A surface that mixes exposed backbone, hydrophobic side chains and charged groups sets a binder several chemical tasks at once. It must cover nonpolar patches while finding partners for the polar groups it takes out of water. The site considered here, on a PqqD family protein from Methylomarinovum, is such a surface, with a tyrosine-rich strand beside helices bearing leucines and charged residues.

The target sequence is: MNRQQRYHIPDYVLFQQLENETVLLNLEDGYYYGLDDLGTRIWQMLKQGDSLGECLEWILENYEVSPEQAEKDLEALIRHMTEKGLIEPAGS

The binder is a nanobody (VHH), which starts as: QVQLVESGGALVQPGGSLRLSCAASGFETFLTPIRWYRQAPGKEREWVAGMNGLLSSTSYEDSVKGRFTISRDDARNTVYLQMNSLKPEDTAVYYCNVRLLREYWGQGTQVTVSS

Backbone model:
Amino acid sequence: MNRQQRYHIPDYVLFQQLENETVLLNLEDGYYYGLDDLGTRIWQMLKQGDSLGECLEWILENYEVSPEQAEKDLEALIRHMTEKGLIEPAGS
Amino acid sequence: QVQLVESGGALVQPGGSLRLSCAASGFETFLTPIRWYRQAPGKEREWVAGMNGLLSSTSYEDSVKGRFTISRDDARNTVYLQMNSLKPEDTAVYYCNVRLLREYWGQGTQVTVSS
Repeated sequence: MNRQQRYHIPDYVLFQQLENETVLLNLEDGYYYGLDDLGTRIWQMLKQGDSLGECLEWILENYEVSPEQAEKDLEALIRHMTEKGLIEPAGS
Repeated sequence: QVQLVESGGALVQPGGSLRLSCAASGFETFLTPIRWYRQAPGKEREWVAGMNGLLSSTSYEDSVKGRFTISRDDARNTVYLQMNSLKPEDTAVYYCNVRLLREYWGQGTQVTVSS
């Protein structure tokens, strides 16, 4: 994991937050993507320009989870969102 | 368009097992909160189990804890409810549910537990 990596949200990705959950719509593929409360927080941090390292630290501060499991889950989320075109790497 | 289709309901004897499927289209089940409900004849629909995404958090209604397990197959875009040690009081139509722009429900699948 590159902990200094940051991301941006492409213009074709729309979002709406409903309480503690988020619905994303990728206008290019027409699919919806739901995020739970933790996924919503991570997405908000990425949208604000926070790095993966900052996201990881927030998870470890707010959840009872091992650093290894948190990193694995965060990597899976980022890989999935990147593959679906919901986020794109930003320059450092 | 968002669609949910439940399957796998059957007639089984007490103590038996079934696995229900909820096939999704129009949205990705990966990390999306998905819930199972059931409705017995003459009763209100009640929540049974839920699966949140990141950290694979699951939750269950007290009467099914230890007997029911929710899981997800990302490759098939499908959520499952494994039901073990079935009892007559588990008899109901089972529905899966997702909240996106609005609430979406499948048409349900009938589970009947009877000797």

All structures and outcomes here come from computation, and none from measurement. Residues are numbered sequentially along each chain, not by an antibody scheme. In each round a script makes one or more substitutions in the working design, the best binder so far, and the result is compared with that design.

## Round 1: L55Q and L100E

Together, L55Q in CDR2 and L100E in CDR3 greatly reduce predicted binding. Binder L55 rests against target L38 and D73, and binder L100 against target V23 and Y32, but the variant cannot be placed reliably. Putting polar groups on two largely nonpolar contacts is a plausible cause, though the blame cannot be divided.

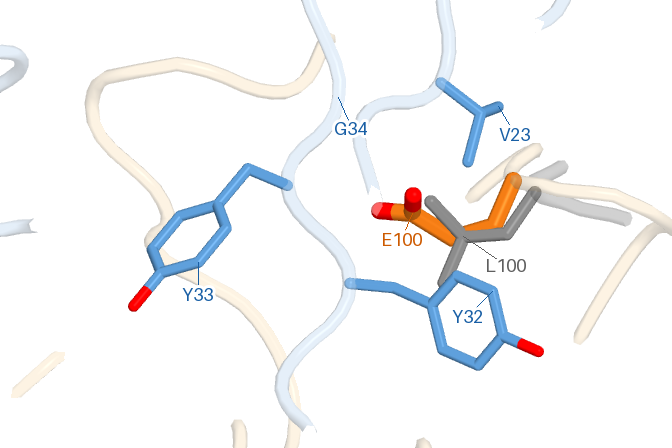
The binder's L100E substitution, with the old side chain in gray, the new one in orange, and target V23, Y32, Y33 and G34 in blue. Each close-up shows one of several predicted models, with close polar atoms joined by dashes; the description keeps to bonds found in a majority of the models.

## Round 2: L54E

With L54E in CDR2, the nanobody is less likely to bind, by the model. The leucine lies against target L38, D73 and L77, while its backbone hydrogen-bonds to target D36. No dependable pose emerges for glutamate, whose charge probably suits neither the leucines nor the nearby aspartates.

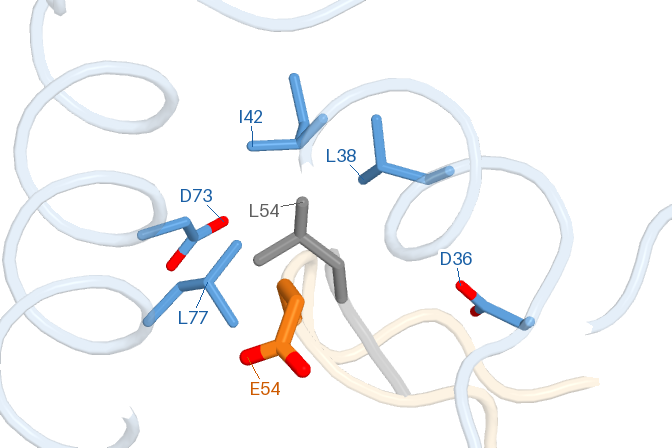
Binder L54E among target D36, L38, I42, D73 and L77.

## Round 3: R99W

The CDR3 substitution R99W is predicted to destabilize the complex. Arginine only grazes target E19 and V23, and tryptophan only grazes target E21. Elsewhere, binder F30 gains contact with target A76, and binder L101 with target Q16 and V23, so the contacts do not explain the decline.

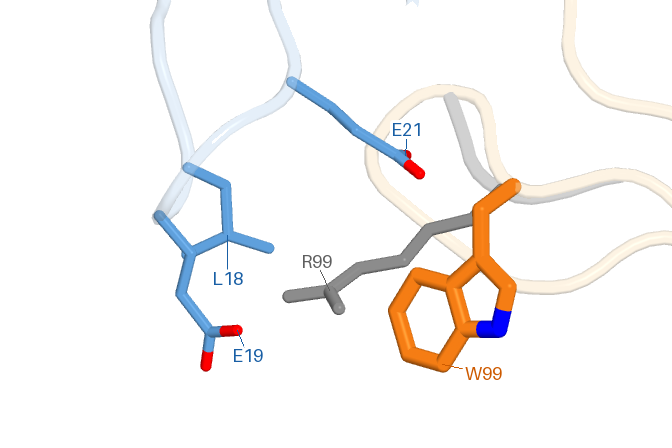
Binder R99W near target L18, E19 and E21.

## Round 4: P33N

Predicted binding is reduced by P33N in CDR1. The proline sits against target E21 and D36, whereas the asparagine variant has no well-defined placement. Proline restricts backbone rotation, so it may help hold this loop in a shape that fits the target.

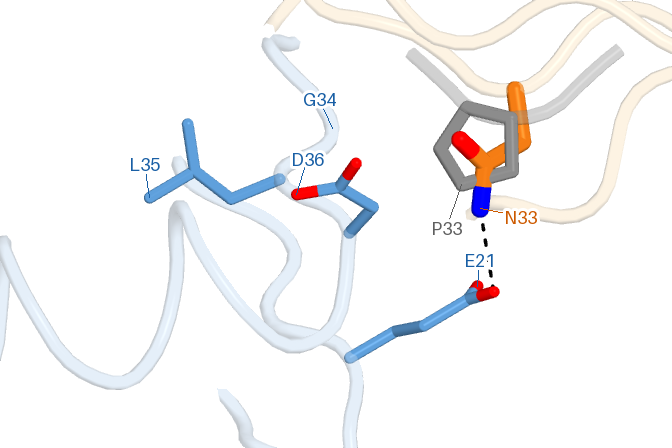
Binder P33N with target E21, G34, L35 and D36.

## Round 5: L100V

Shortening a CDR3 side chain through L100V makes binding less likely, by the model. Leucine reaches target V23 and Y32; with valine, the arrangement of the complex becomes uncertain. Since both are hydrophobic, reach or shape seems to matter here as well as nonpolar character.

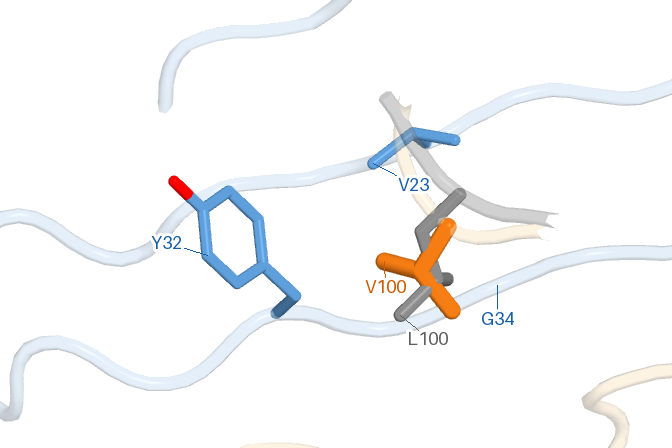
Binder L100V beside target V23, Y32 and G34.

## Round 6: R35H

R35H, at the end of CDR1, leaves predicted binding essentially unchanged. Arginine forms a salt bridge with target E21, while histidine makes no lasting contact, and binder L101 picks up target V23. The bridge may be worth little, as is common for ion pairs exposed to water, or the new contact may offset its loss. The working design keeps R35.

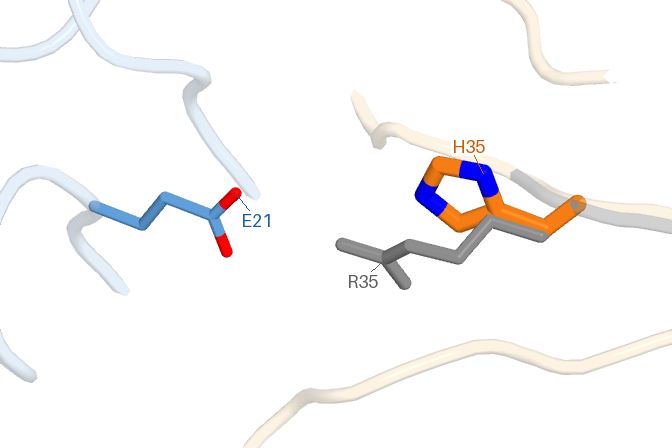
Binder R35H and target E21.

## Round 7: N52Y

The nanobody carrying N52Y in CDR2 is about as likely to bind as before, by the model. Both asparagine and tyrosine lean on target D36, and the larger ring finds no further partner. The position appears to tolerate bulk without profiting from it, and N52 stays.

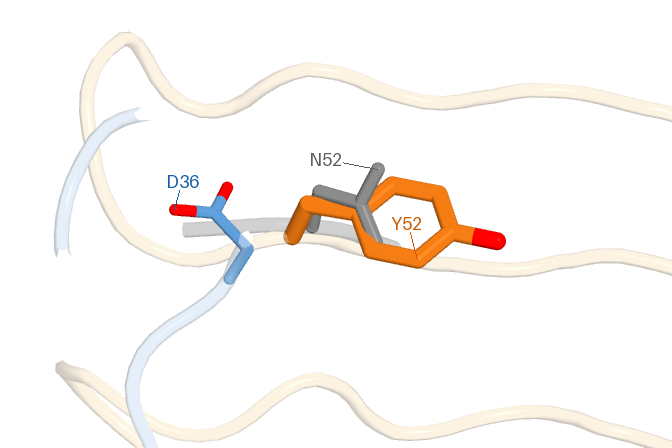
Binder N52Y next to target D36.

## Round 8: G26Y and L31V

Two CDR1 substitutions, G26Y and L31V, are together predicted to stabilize the complex, and both enter the working design. Tyrosine preserves glycine's backbone hydrogen bond with target Y32, while valine touches target L35 where leucine touches target L77.

Other contacts shift too. Binder F30 meets target A76, binder L101 meets target V23, and the backbone of binder L55 hydrogen-bonds to target D73, although binder G53 loses its backbone bond to target D36. This suggests a modest reseating of the interface, which cannot be credited to either substitution alone.

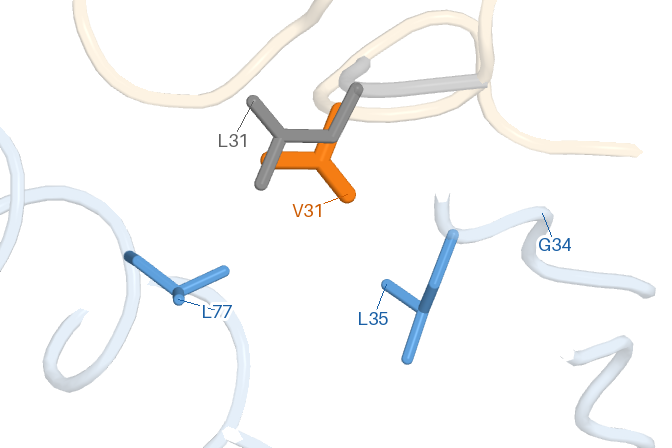
Binder L31V with target G34, L35 and L77.

## Round 9: L55S

Introducing L55S into CDR2 reduces predicted binding. The leucine now contacts target L38, Y63 and D73, in addition to its backbone bond to D73. Serine holds no persistent contact, and binder F30 parts from target A76. A small polar side chain is probably unable to cover this patch.

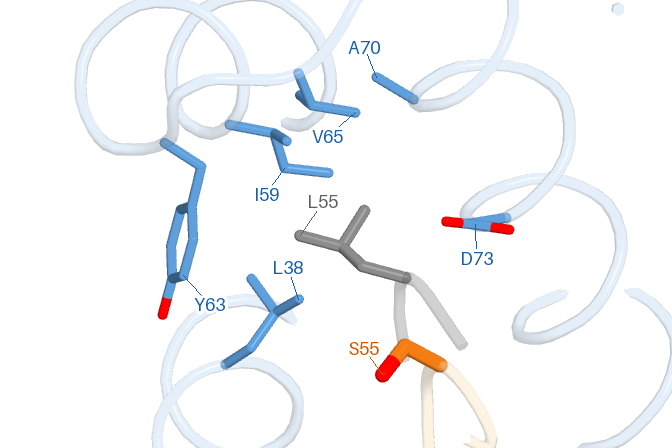
Binder L55S amid target L38, I59, Y63, V65, A70 and D73.

## Round 10: V31T and L100Y

Combining V31T in CDR1 with L100Y in CDR3 is predicted to destabilize the complex severely. In the working design, V31 lies on target L35 and L100 on target V23 and Y32; the variant yields no trustworthy pose. Threonine brings a hydroxyl to a hydrophobic contact, and tyrosine may be too large for the leucine's space. Either or both could be responsible.

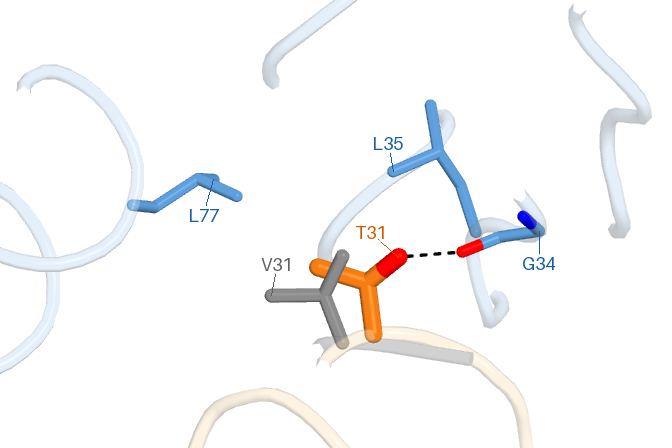
Binder V31T near target G34, L35 and L77.

## Round 11: P33A and L54I

By the model, P33A in CDR1 with L54I in CDR2 makes the nanobody less likely to bind. Alanine gives up proline's contact with target D36 and merely brushes target G34. Isoleucine retains target L38 and L77 and adds G39.

Binder E28 gains a hydrogen bond to target H80, but binder L55 loses its backbone bond to target D73 and binder L100 leaves target Y32. A cost for removing proline would agree with round 4, although isoleucine's different branching may also contribute.

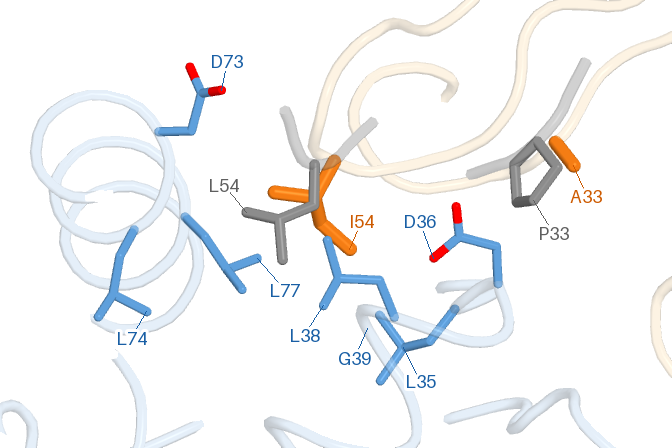
Binder L54I and P33A with target L35, D36, L38, G39, D73, L74 and L77.

## Round 12: P33L

P33L, alone in CDR1, reduces predicted binding. Leucine scarcely reaches target E21 and loses proline's contact with target D36, and the backbone bond from binder L55 to target D73 disappears again. Polar, small and bulky replacements have now all appeared in poorer designs, which points to proline's ring geometry as the useful feature.

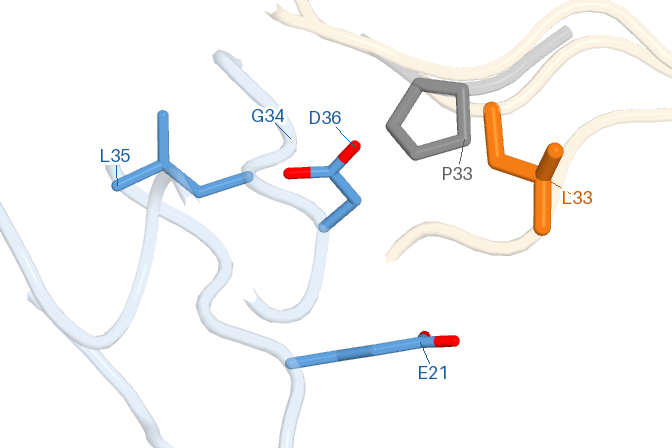
Binder P33L beside target E21, G34, L35 and D36.

## Round 13: F27W

Predicted binding is improved by F27W in CDR1, and the working design adopts it. Both aromatic side chains rest on target Y32, with no new partner appearing. The broader indole of tryptophan may simply cover that tyrosine more fully.

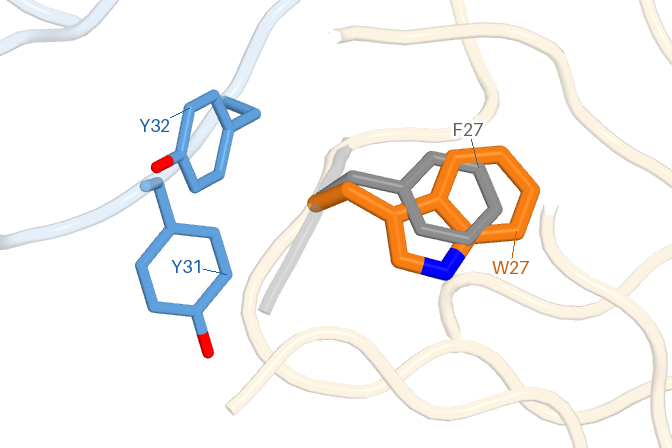
Binder F27W with target Y31 and Y32.

## Round 14: E28D

E28D shortens a CDR1 side chain by one methylene and is predicted to stabilize the complex greatly, so it is carried forward. Glutamate lies against target Y31 and Y33 and forms a salt bridge with target K84. Aspartate keeps the Y33 contact and the backbone bond with target Y32, but exchanges the other partners for target H80, which it both touches and hydrogen-bonds.

Binder Y26 also gains contact with target Y31. Meanwhile, binder V31 and P33 lose contacts they have by now with target L77 and L35, respectively, and binder R35 loses its salt bridge to target E21. A short, well-placed polar contact seems to be worth more here than the ion pairs given up.

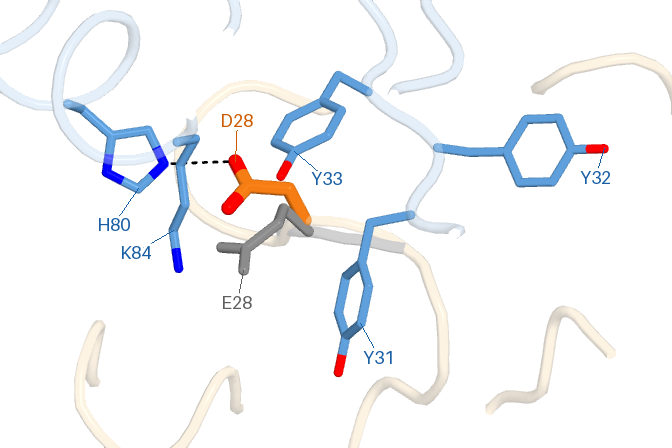
Binder E28D among target Y31, Y32, Y33, H80 and K84.

## Round 15: W27Y and N52K

With W27Y in CDR1 and N52K in CDR2, the nanobody is far less likely to bind, by the model. Tyrosine only skims target Y31 and Y32, and binder L101 also loses target Y32. Lysine trades asparagine's contact with target D36 for a salt bridge to target D37. Poorer coverage of Y32 may outweigh that bridge, but the two substitutions are not tested separately.

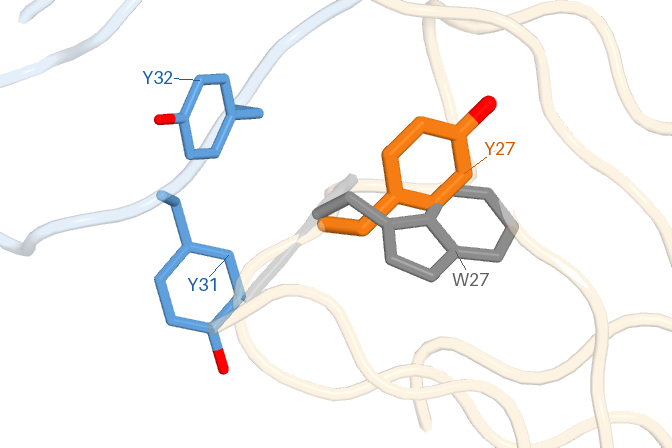
Binder W27Y near target Y31 and Y32.

## Round 16: Y26F

Removing a CDR1 hydroxyl through Y26F reduces predicted binding. Phenylalanine keeps both the contact with target Y31 and the backbone bond with target Y32. The hydroxyl therefore appears useful, though the contacts do not reveal why.

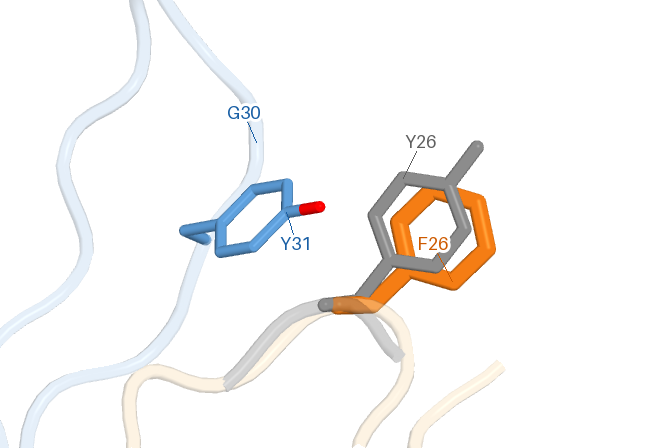
Binder Y26F beside target G30 and Y31.

## Round 17: T32S

T32S in CDR1 is predicted to destabilize the complex sharply. Threonine fits against target G34 and hydrogen-bonds to its backbone through both side chain and main chain. Serine stays in contact but loses the main-chain bond.

Binder Y26 and W27 gain target G30 and G34, respectively, while binder P33 leaves target D36 and binder L101 leaves target Y32. Threonine's branched side chain favors an extended backbone, so its methyl group may keep this segment aligned with the target strand.

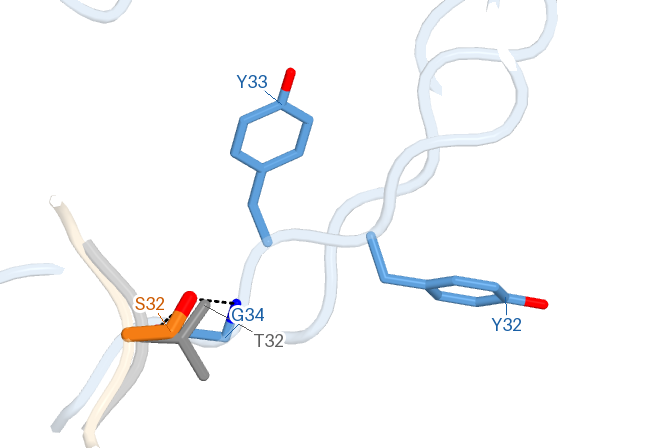
Binder T32S with target Y32, Y33 and G34.

## Round 18: D28L

Predicted binding is greatly reduced by D28L in CDR1. Aspartate contacts target Y33 and hydrogen-bonds with target H80 and the backbone of Y32, whereas the leucine variant finds no convincing placement. Leucine branches similarly, but its side chain cannot accept a hydrogen bond. Taken with round 14, this suggests a need for both short reach and polarity.

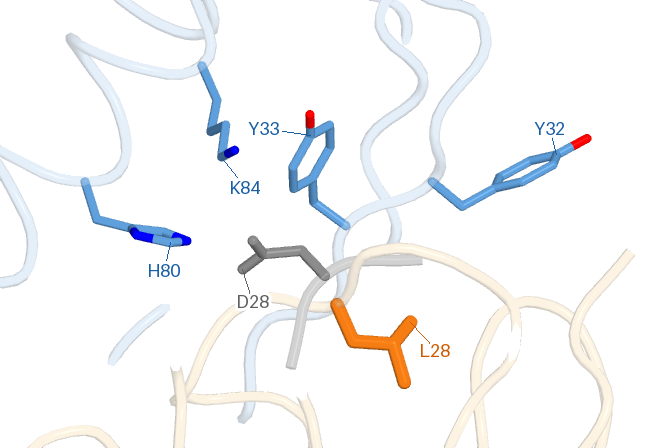
Binder D28L amid target Y32, Y33, H80 and K84.

## Round 19: F30Q and N52D

Pairing F30Q in CDR1 with N52D in CDR2 makes binding less likely, by the model. Phenylalanine spans target A76 and H80; glutamine keeps only H80, adding a hydrogen bond to it. The new aspartate brings a negative charge close to target D36.

Binder R99 gains a salt bridge to target E21, and binder L101 exchanges target Y32 for Q16. Binder T32 loses its main-chain bond to target G34, and binder L55 loses target Y63. Charge repulsion and lost aromatic packing are both plausible costs, and this round cannot separate them.

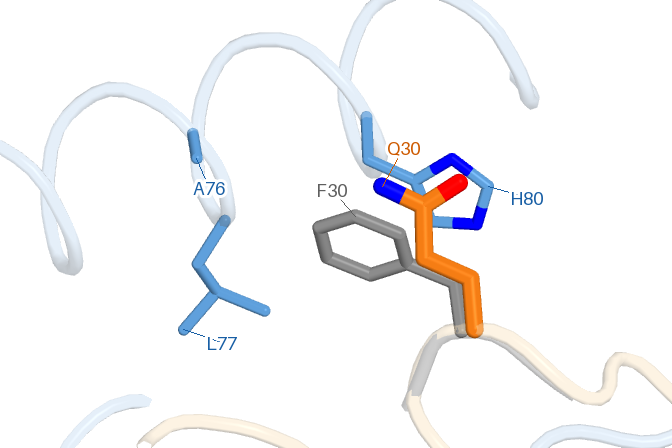
Binder F30Q near target A76, L77 and H80.

## What the target favors

The best design overall is the one from round 14, carrying G26Y, F27W, E28D and L31V. Its predicted binding is greatly improved over the start, and its interface is modelled with confidence.

Its sequence is: QVQLVESGGALVQPGGSLRLSCAASYWDTFVTPIRWYRQAPGKEREWVAGMNGLLSSTSYEDSVKGRFTISRDDARNTVYLQMNSLKPEDTAVYYCNVRLLREYWGQGTQVTVSS

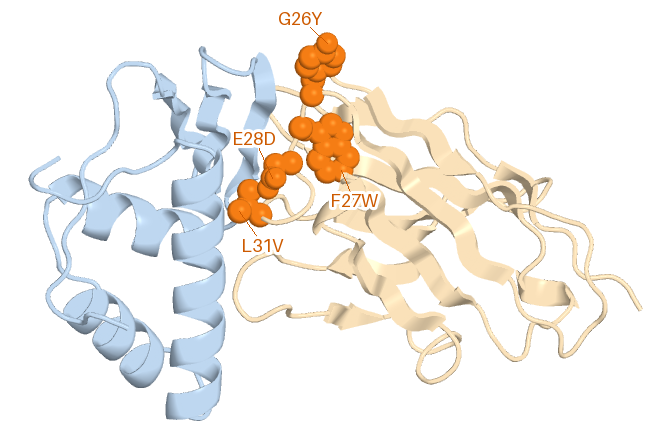
The whole final complex, with the target in pale blue, the binder in pale orange and the side chains that differ from the start as orange spheres.

The predictions favor a CDR1 that pairs its backbone with the target strand, through binder Y26 and D28 at target Y32 and binder T32 at target G34. Single substitutions support tyrosine over phenylalanine at binder position 26, tryptophan at 27, threonine at 32 and proline at 33. The largest predicted gain comes from aspartate at 28, which hydrogen-bonds to target H80.

Around this core, the model prefers hydrophobic side chains that fit closely. Binder L54 and L55 cover the helical surface near target L38, while binder L100 and L101 cover target V23 and Y32. Binder F30 and V31 add nonpolar contacts, although the evidence for them comes only from paired substitutions.

The predictions argue against polar replacements for the interface leucines, a shorter side chain at binder position 100, leucine at 28 and tryptophan at 99. Binder position 35 tolerates histidine and 52 tolerates tyrosine, while charges at 52 appear only in poorer pairs. Added salt bridges are no guarantee of a predicted gain, and the favored designs preserve backbone pairing and close packing first.